The starting design was a 73-residue minibinder that sat with its beta sheet against the bacterial large ribosomal subunit protein uL24, while its first helix reached toward a positively charged patch nearby. All structures and binding effects described here were computed, and none was measured.

Target sequence: MNSMNIKKGDKVKVLSGKDKGKEGTVLRSFPQKQRVAVEKVNMIKKALRPTQQNPQGGISTMEAPIHVSNVMLVCPACKQATRVSKRVNDEGKKVRVCKKCGKDID

Starting binder: GIIVVLEEGEGSYMAEIEMPSGRPVFHLSDSLEEILLDIRDELRKRGVDYADEVVERLAREIKYNPMVEIIVN

Folding the sequences together gives this model.
Amino acid sequence: MNSMNIKKGDKVKVLSGKDKGKEGTVLRSFPQKQRVAVEKVNMIKKALRPTQQNPQGGISTMEAPIHVSNVMLVCPACKQATRVSKRVNDEGKKVRVCKKCGKDID
Amino acid sequence: GIIVVLEEGEGSYMAEIEMPSGRPVFHLSDSLEEILLDIRDELRKRGVDYADEVVERLAREIKYNPMVEIIVN
Repeated sequence: MNSMNIKKGDKVKVLSGKDKGKEGTVLRSFPQKQRVAVEKVNMIKKALRPTQQNPQGGISTMEAPIHVSNVMLVCPACKQATRVSKRVNDEGKKVRVCKKCGKDID
Repeated sequence: GIIVVLEEGEGSYMAEIEMPSGRPVFHLSDSLEEILLDIRDELRKRGVDYADEVVERLAREIKYNPMVEIIVN
């Protein structure tokens, strides 16, 4: 059971490290390692593979994944960093609930 | 040995290549083909003559497992 409370598209706040206090959108999620790539957080350089259109390749930047223990969801309703709880909705599905405002996040 | 981890996430792939010494190398891509080439290039850089076979195994196994780990001797 390697589910995460953080999903692609969520807004999160970084809790620790050099990017502490930054907020950003989750661009990619990796449930098995419990890591997420967050927009403009933990930037690293990547060498580009040469192509016909760019035979020199070059260097780009990308967001390296960070462990979800280092982020907290920012509730879209109340706009605060929050822990979440789970409940079962009218369709029988588990949904995330903001612990600060009580509104469903999903 | 070298440890290659490939994970399929939501619409993308992460590769982590762990050497006996030094920091792991990370690659990210939305393309399975591209990340497999990234892995192959890293292994070839480090003298792994059978890099193509490792990548072929990763390609097969990732279809059935969202995370695949291969130890390279």

On the binder's first strand, E7 lay against target F30 and Q32 and hydrogen-bonded to the backbone of Q32 and K33. Binder M14 and L28, on the next strands, both touched target F30 and P65, and binder F26 rested on target R35. Elsewhere, acids met bases: binder D30 formed a salt bridge with target R28, helix residue D38 with target K46 and R49, and its neighbor D41 with R49.

The first mutant, E7->Y + D38->A, was predicted to be strongly deleterious. It could not be placed reliably on the target, so there were no new contacts to inspect. Tyrosine put a bulky ring where glutamate had bonded to the target backbone, and alanine removed the charge that had paired with target K46 and R49. Either change could have been responsible.

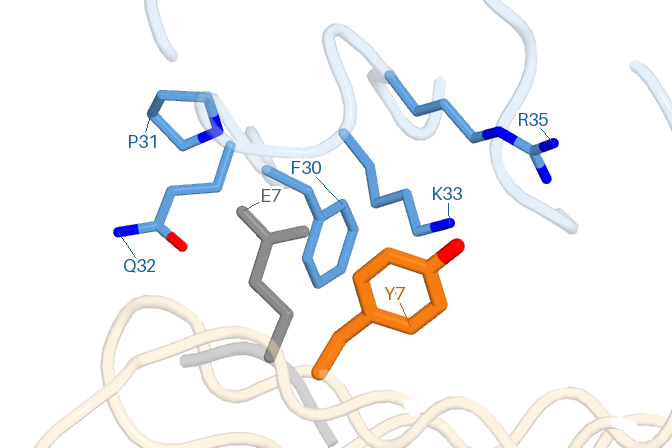
E7->Y, with the old side chain in gray, the new one in orange, and target F30, P31, Q32, K33 and R35 in blue. Dashes in these pictures mark polar contacts in a single prediction; the description keeps to bonds found in a majority of the models.

With V5->T + E10->D, predicted affinity increased. On the first strand, valine had only grazed target K33, whereas threonine settled against it. In the following loop, E10 had hydrogen-bonded to target S29; the shorter aspartate lay against target K8 and bonded to S29 backbone to backbone. Binder E34 also gained a salt bridge with target R49. A closer fit at either site may have helped, and both substitutions were carried forward.

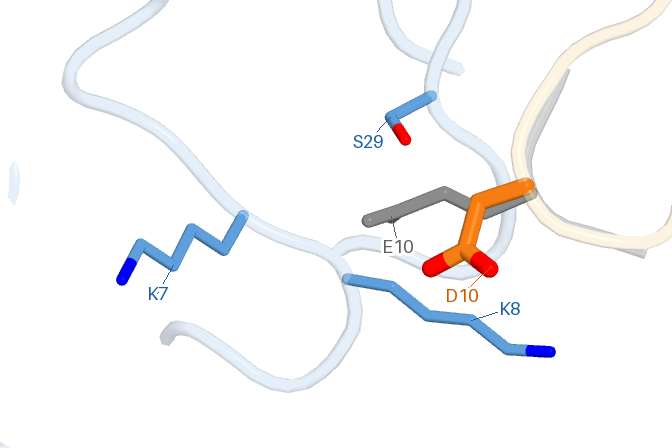
E10->D beside target K7, K8 and S29.

G9->M + Y13->D + M14->T sharply decreased predicted affinity and left no dependable binding pose. Binder G9 and Y13 had hardly touched the target, but M14, on the second strand, had nestled among target F30, K33, R35 and P65. A short, branched threonine would struggle to fill that space, making it a plausible culprit, though the substitutions were not tested separately.

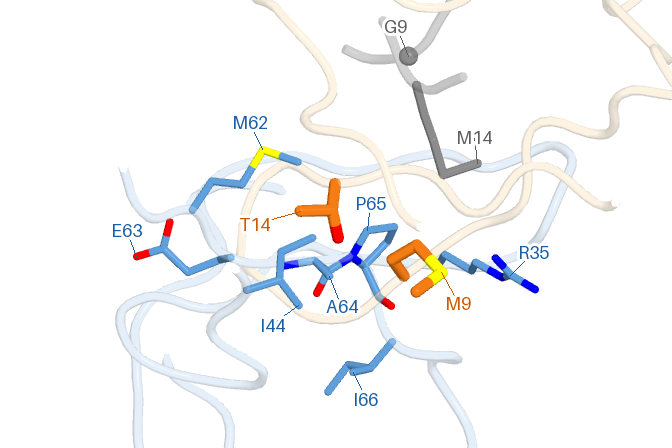
M14->T and G9->M laid onto the earlier pose, with target residues including R35, M62 and P65.

Next came D10->E + E34->M + L37->R, which was predicted to be highly deleterious. No convincing complex emerged. Binder E34 and L37 had both engaged target R49 from the first helix, through a salt bridge and through packing and a backbone hydrogen bond, respectively. Removing an acid and adding an arginine there could have turned attraction into repulsion, although the loop reversal may also have contributed.

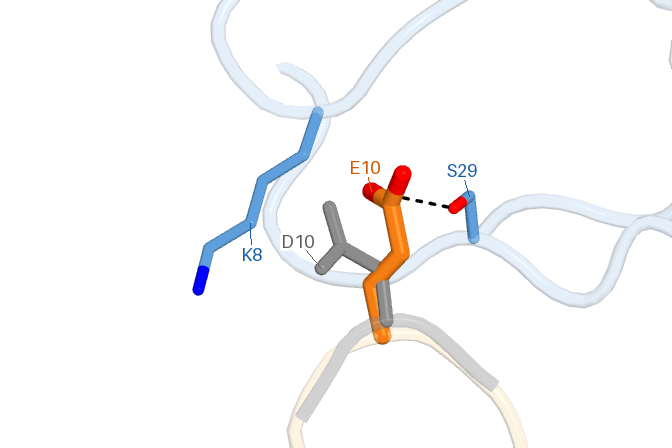
D10->E near target K8 and S29.

E7->Q alone caused a large decrease in predicted affinity, and the binder's position became uncertain. Glutamine is nearly the same size as glutamate, but it is uncharged and replaces an accepting oxygen with a hydrogen-bond donor. This suggested that the backbone of target Q32 and K33 favored a carboxylate, and that shape alone was not enough.

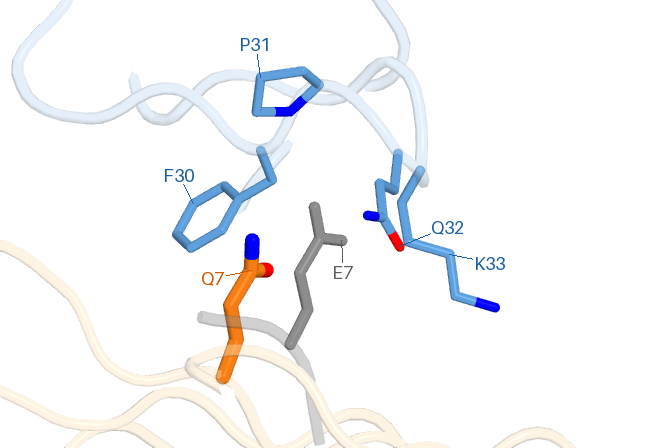
E7->Q next to target F30, P31, Q32 and K33.

D10->E + D52->V was predicted to be neutral. The loop glutamate still touched target K8 and hydrogen-bonded to S29, though no longer backbone to backbone. Binder position 52, on the second helix, made no lasting target contact in either form. A salt bridge between binder E16 and target R35 disappeared without evident net cost. The mutant was not kept, but it suggested that position 10 tolerated either acid.

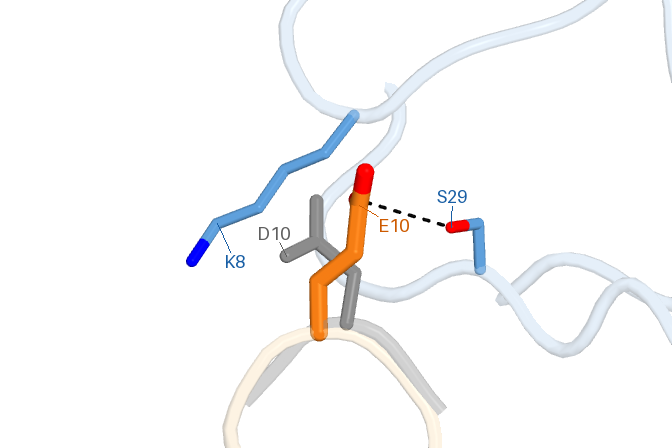
D10->E alongside target K8 and S29.

For E7->H + S12->D, predicted affinity decreased steeply. There was no trustworthy pose to examine. On the second strand, binder S12 had hydrogen-bonded to target R28 and touched F30, and an aspartate near arginine seemed chemically reasonable. Losing the carboxylate at binder position 7 was the likelier problem, given the glutamine result.

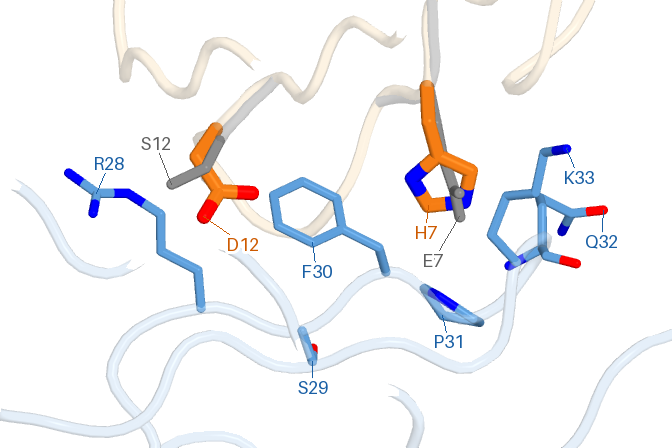
E7->H + S12->D overlaid on the earlier pose, with target R28 through K33.

The single substitution E7->R was predicted to be severely deleterious and gave no settled pose. Arginine is a long, positive hydrogen-bond donor, so it probably could not reproduce glutamate's hold on the target backbone. It may also have been repelled by target K33.

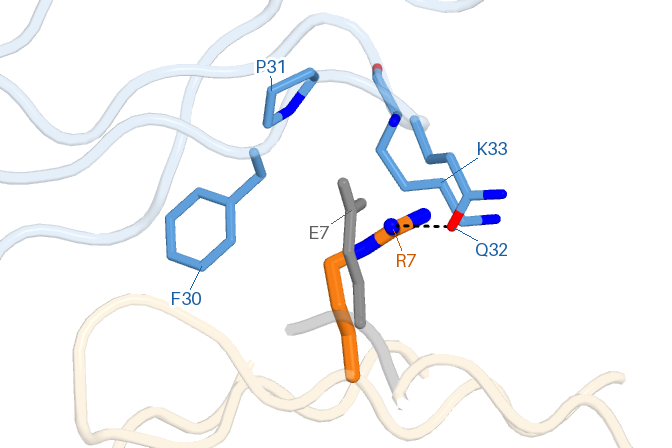
E7->R beside target F30, P31, Q32 and K33.

H27->L + L37->A greatly decreased predicted affinity. On the third strand, leucine lost histidine's faint contact with target K46 and M62. In the helix, alanine kept the backbone hydrogen bond to target R49 but lost leucine's packing against it. Salt bridges shifted too: binder E34 moved from target R49 to K46, while binder D38 let go of K46 and binder E16 of target R35. The larger side chain at position 37 may have helped seat the helix, but its role was not isolated.

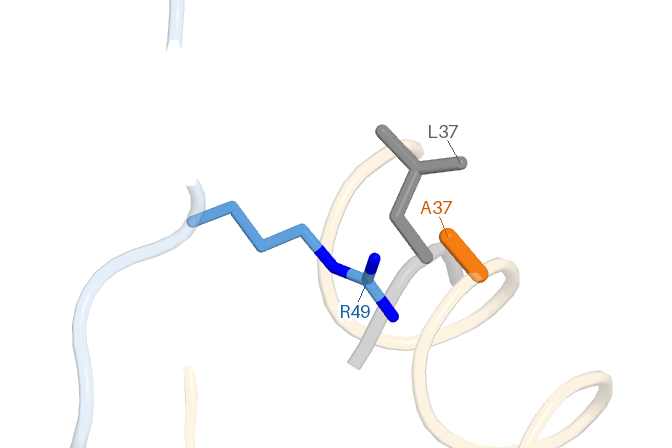
L37->A next to target R49.

F26->M was predicted to be beneficial and became part of the best design so far. The third-strand phenylalanine had rested on target R35 and P65, while methionine reached target A64. Binder E34 also switched its salt bridge from target R49 to K46. A flexible nonpolar chain may have fitted this patch more easily in this version of the binder.

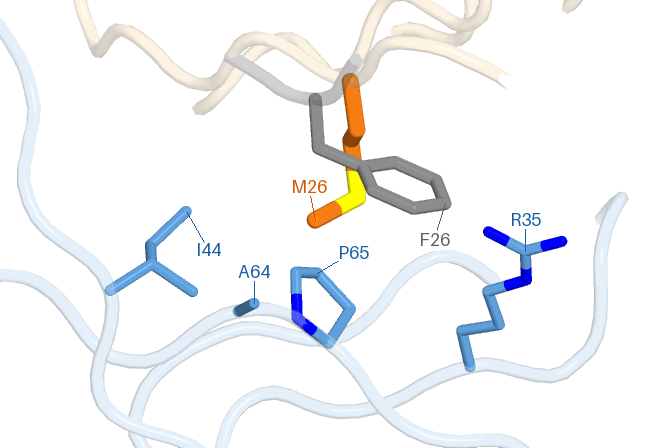
F26->M among target R35, I44, A64 and P65.

Adding G9->N increased predicted affinity. Glycine, on the first strand, had only brushed target S29, F30 and P31. Asparagine hydrogen-bonded to both the backbone and side chain of S29 and leaned on P31. Nearby, binder E7 gained contact with P31, and binder D10 traded its backbone bond to S29 for a salt bridge with target K8. The small amide appeared to exploit polar groups that glycine had left unused, and it was retained.

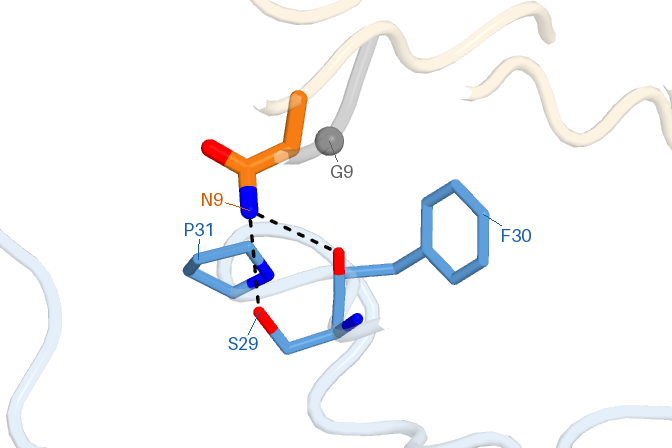
G9->N beside target S29, F30 and P31.

On that background, E7->I was predicted to be strongly deleterious, with no reliable placement of the binder. Isoleucine could in principle pack against target F30 and P31, but its side chain cannot hydrogen-bond to the backbone of Q32 and K33. Nonpolar contact apparently could not replace that polar anchor.

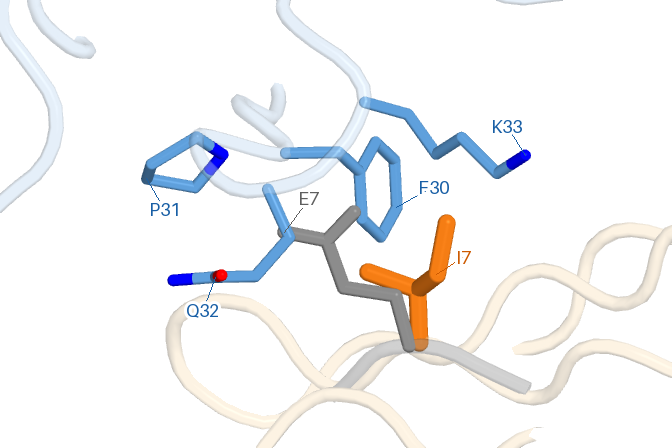
E7->I laid onto the earlier pose, near target F30, P31, Q32 and K33.

E7->D + N9->S brought a large decrease in predicted affinity. Aspartate touched only target F30, without the bonds to the Q32 and K33 backbone. Serine still bonded to the backbone of target S29 and touched F30, but lost the S29 side chain and P31. Binder S12, L28 and P66 also lost packing on target R28, F30 and Q32, respectively. Both new side chains were smaller, suggesting that reach mattered as well as chemistry, though their effects could not be separated.

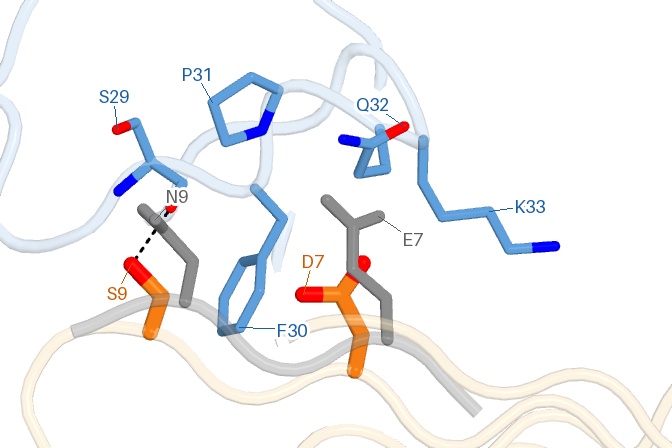
E7->D + N9->S along target S29 through K33.

N9->E was predicted to be deleterious. Glutamate stayed in contact with target S29 and P31 but made none of asparagine's hydrogen bonds. Its extra length, or its lack of a side-chain donor, probably made it a poorer partner for S29, and asparagine stayed.

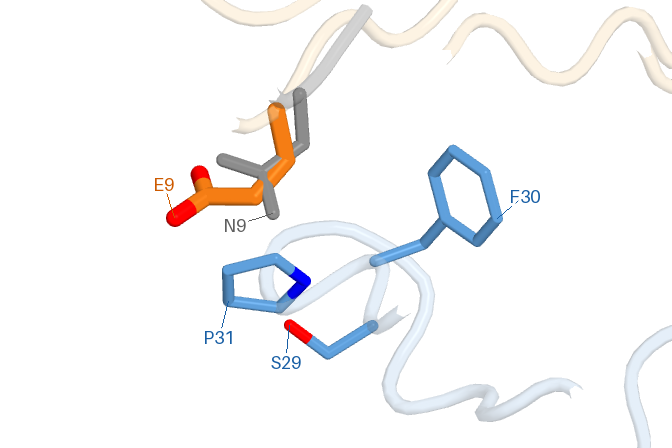
N9->E near target S29, F30 and P31.

S12->D left predicted affinity essentially unchanged and was not kept. Like serine, aspartate lay against target R28 and F30, but it formed no salt bridge. Meanwhile, binder D10 lost its bridge to target K8, and binder D30 its bridge to R28. The contacts did not explain why those losses cost so little.

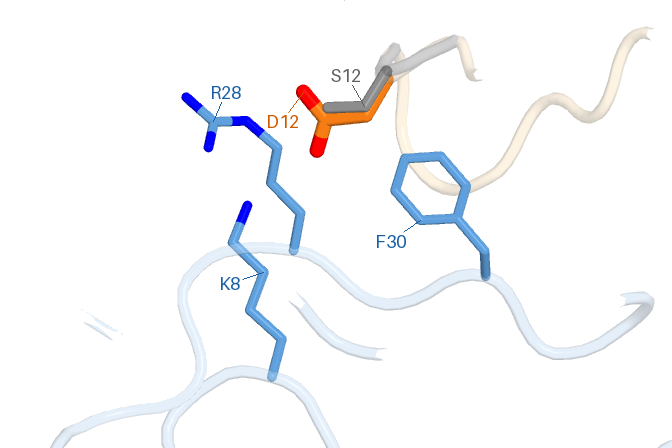
S12->D with target K8, R28 and F30.

In the first helix, E34->D was predicted to be neutral. In the best design so far, this glutamate only skimmed target K46 and R49, and aspartate merely brushed R49. Shortening such a peripheral acid seemed to matter little, so glutamate remained.

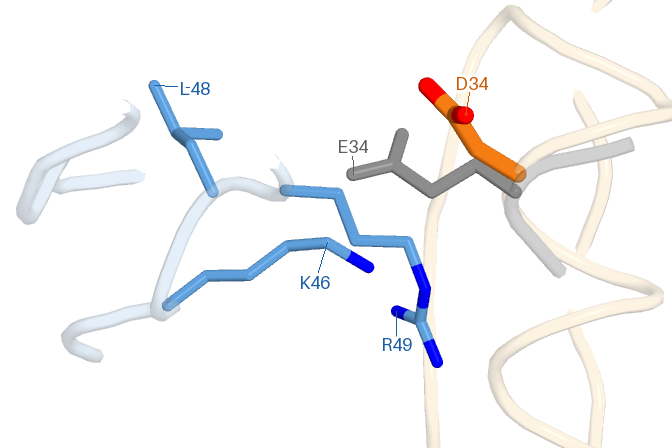
E34->D near target K46, L48 and R49.

With D10->E + S12->D + M26->F, predicted affinity increased, and the mutant became the best design so far. Binder E10 drew away from target K8, while D12 formed salt bridges with both K8 and R28 and stayed against F30. Binder F26 returned to target R35 and P65, leaving A64. The binder also lost salt bridges from E16 to target R35 and from D30 to R28, plus the backbone bond from L28 to target K46. Earlier, S12->D alone and D10->E alongside D52->V had been neutral, and methionine had beaten phenylalanine, so the gain appeared to depend on context. Perhaps changing the loop acid freed K8 to pair with D12.

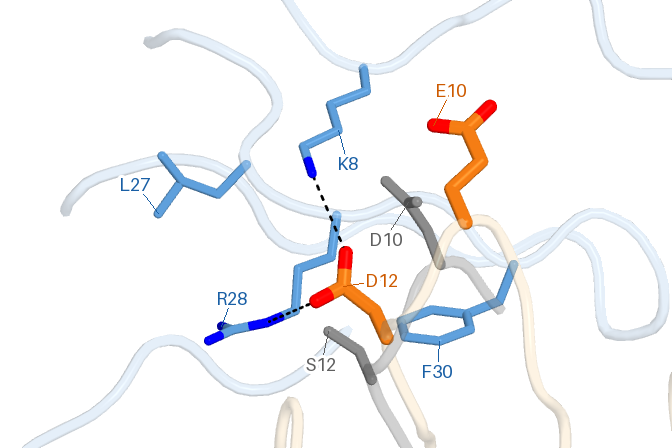
S12->D and D10->E beside target K8, L27, R28 and F30.

N9->R + E16->K was predicted to be highly deleterious, and no credible pose was found. It replaced the asparagine that bonded to target S29 and reversed the charge of a second-strand glutamate paired with target K33. Adding positive charge against this basic surface probably hurt, though neither substitution was tested alone.

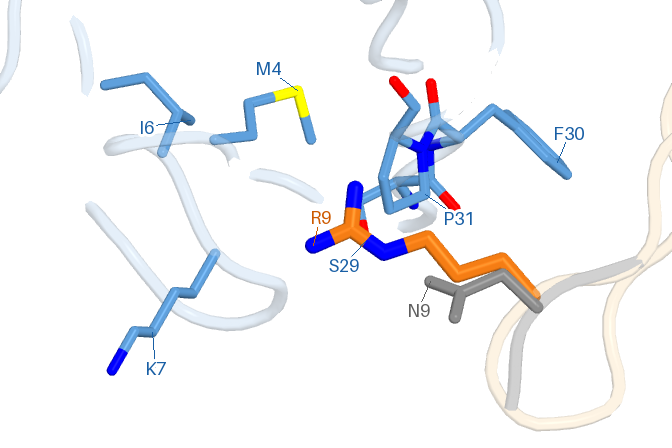
N9->R overlaid on the earlier pose, with target residues including K7, S29, F30 and P31.

The best design overall was the D10->E + S12->D + M26->F mutant. Because positions 10 and 26 had reverted, it differed from the start only by V5->T + G9->N + S12->D, yet its predicted affinity was far higher and its interface was modelled with confidence.

Final binder: GIIVTLEENEGDYMAEIEMPSGRPVFHLSDSLEEILLDIRDELRKRGVDYADEVVERLAREIKYNPMVEIIVN

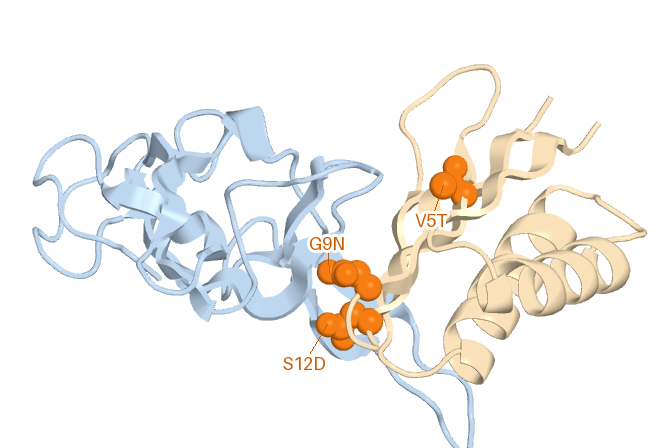
The final complex, with the target in pale blue, the binder in pale orange, and side chains that differ from the start as orange spheres.

Above all, the predictions favored glutamate at binder position 7, with the charge and reach to engage the backbone of target Q32 and K33. They also favored asparagine at position 9 for target S29 and, with suitable neighbors, aspartate at position 12 between target K8 and R28. Large nonpolar side chains at binder positions 14, 26 and 28 covered the surface around target F30, R35 and P65, with phenylalanine or methionine at 26 depending on context. Binder T5 rested on target K33, and on the helix, L37 and the acids D38 and D41 held the target's K46 and R49 patch. Binder positions 10 and 34 tolerated either acid.

The clearest thing to avoid was replacing binder E7, even conservatively. Combined mutants also argued, less directly, against shrinking binder M14 or L37 and against pointing new positive charges at this lysine- and arginine-rich face.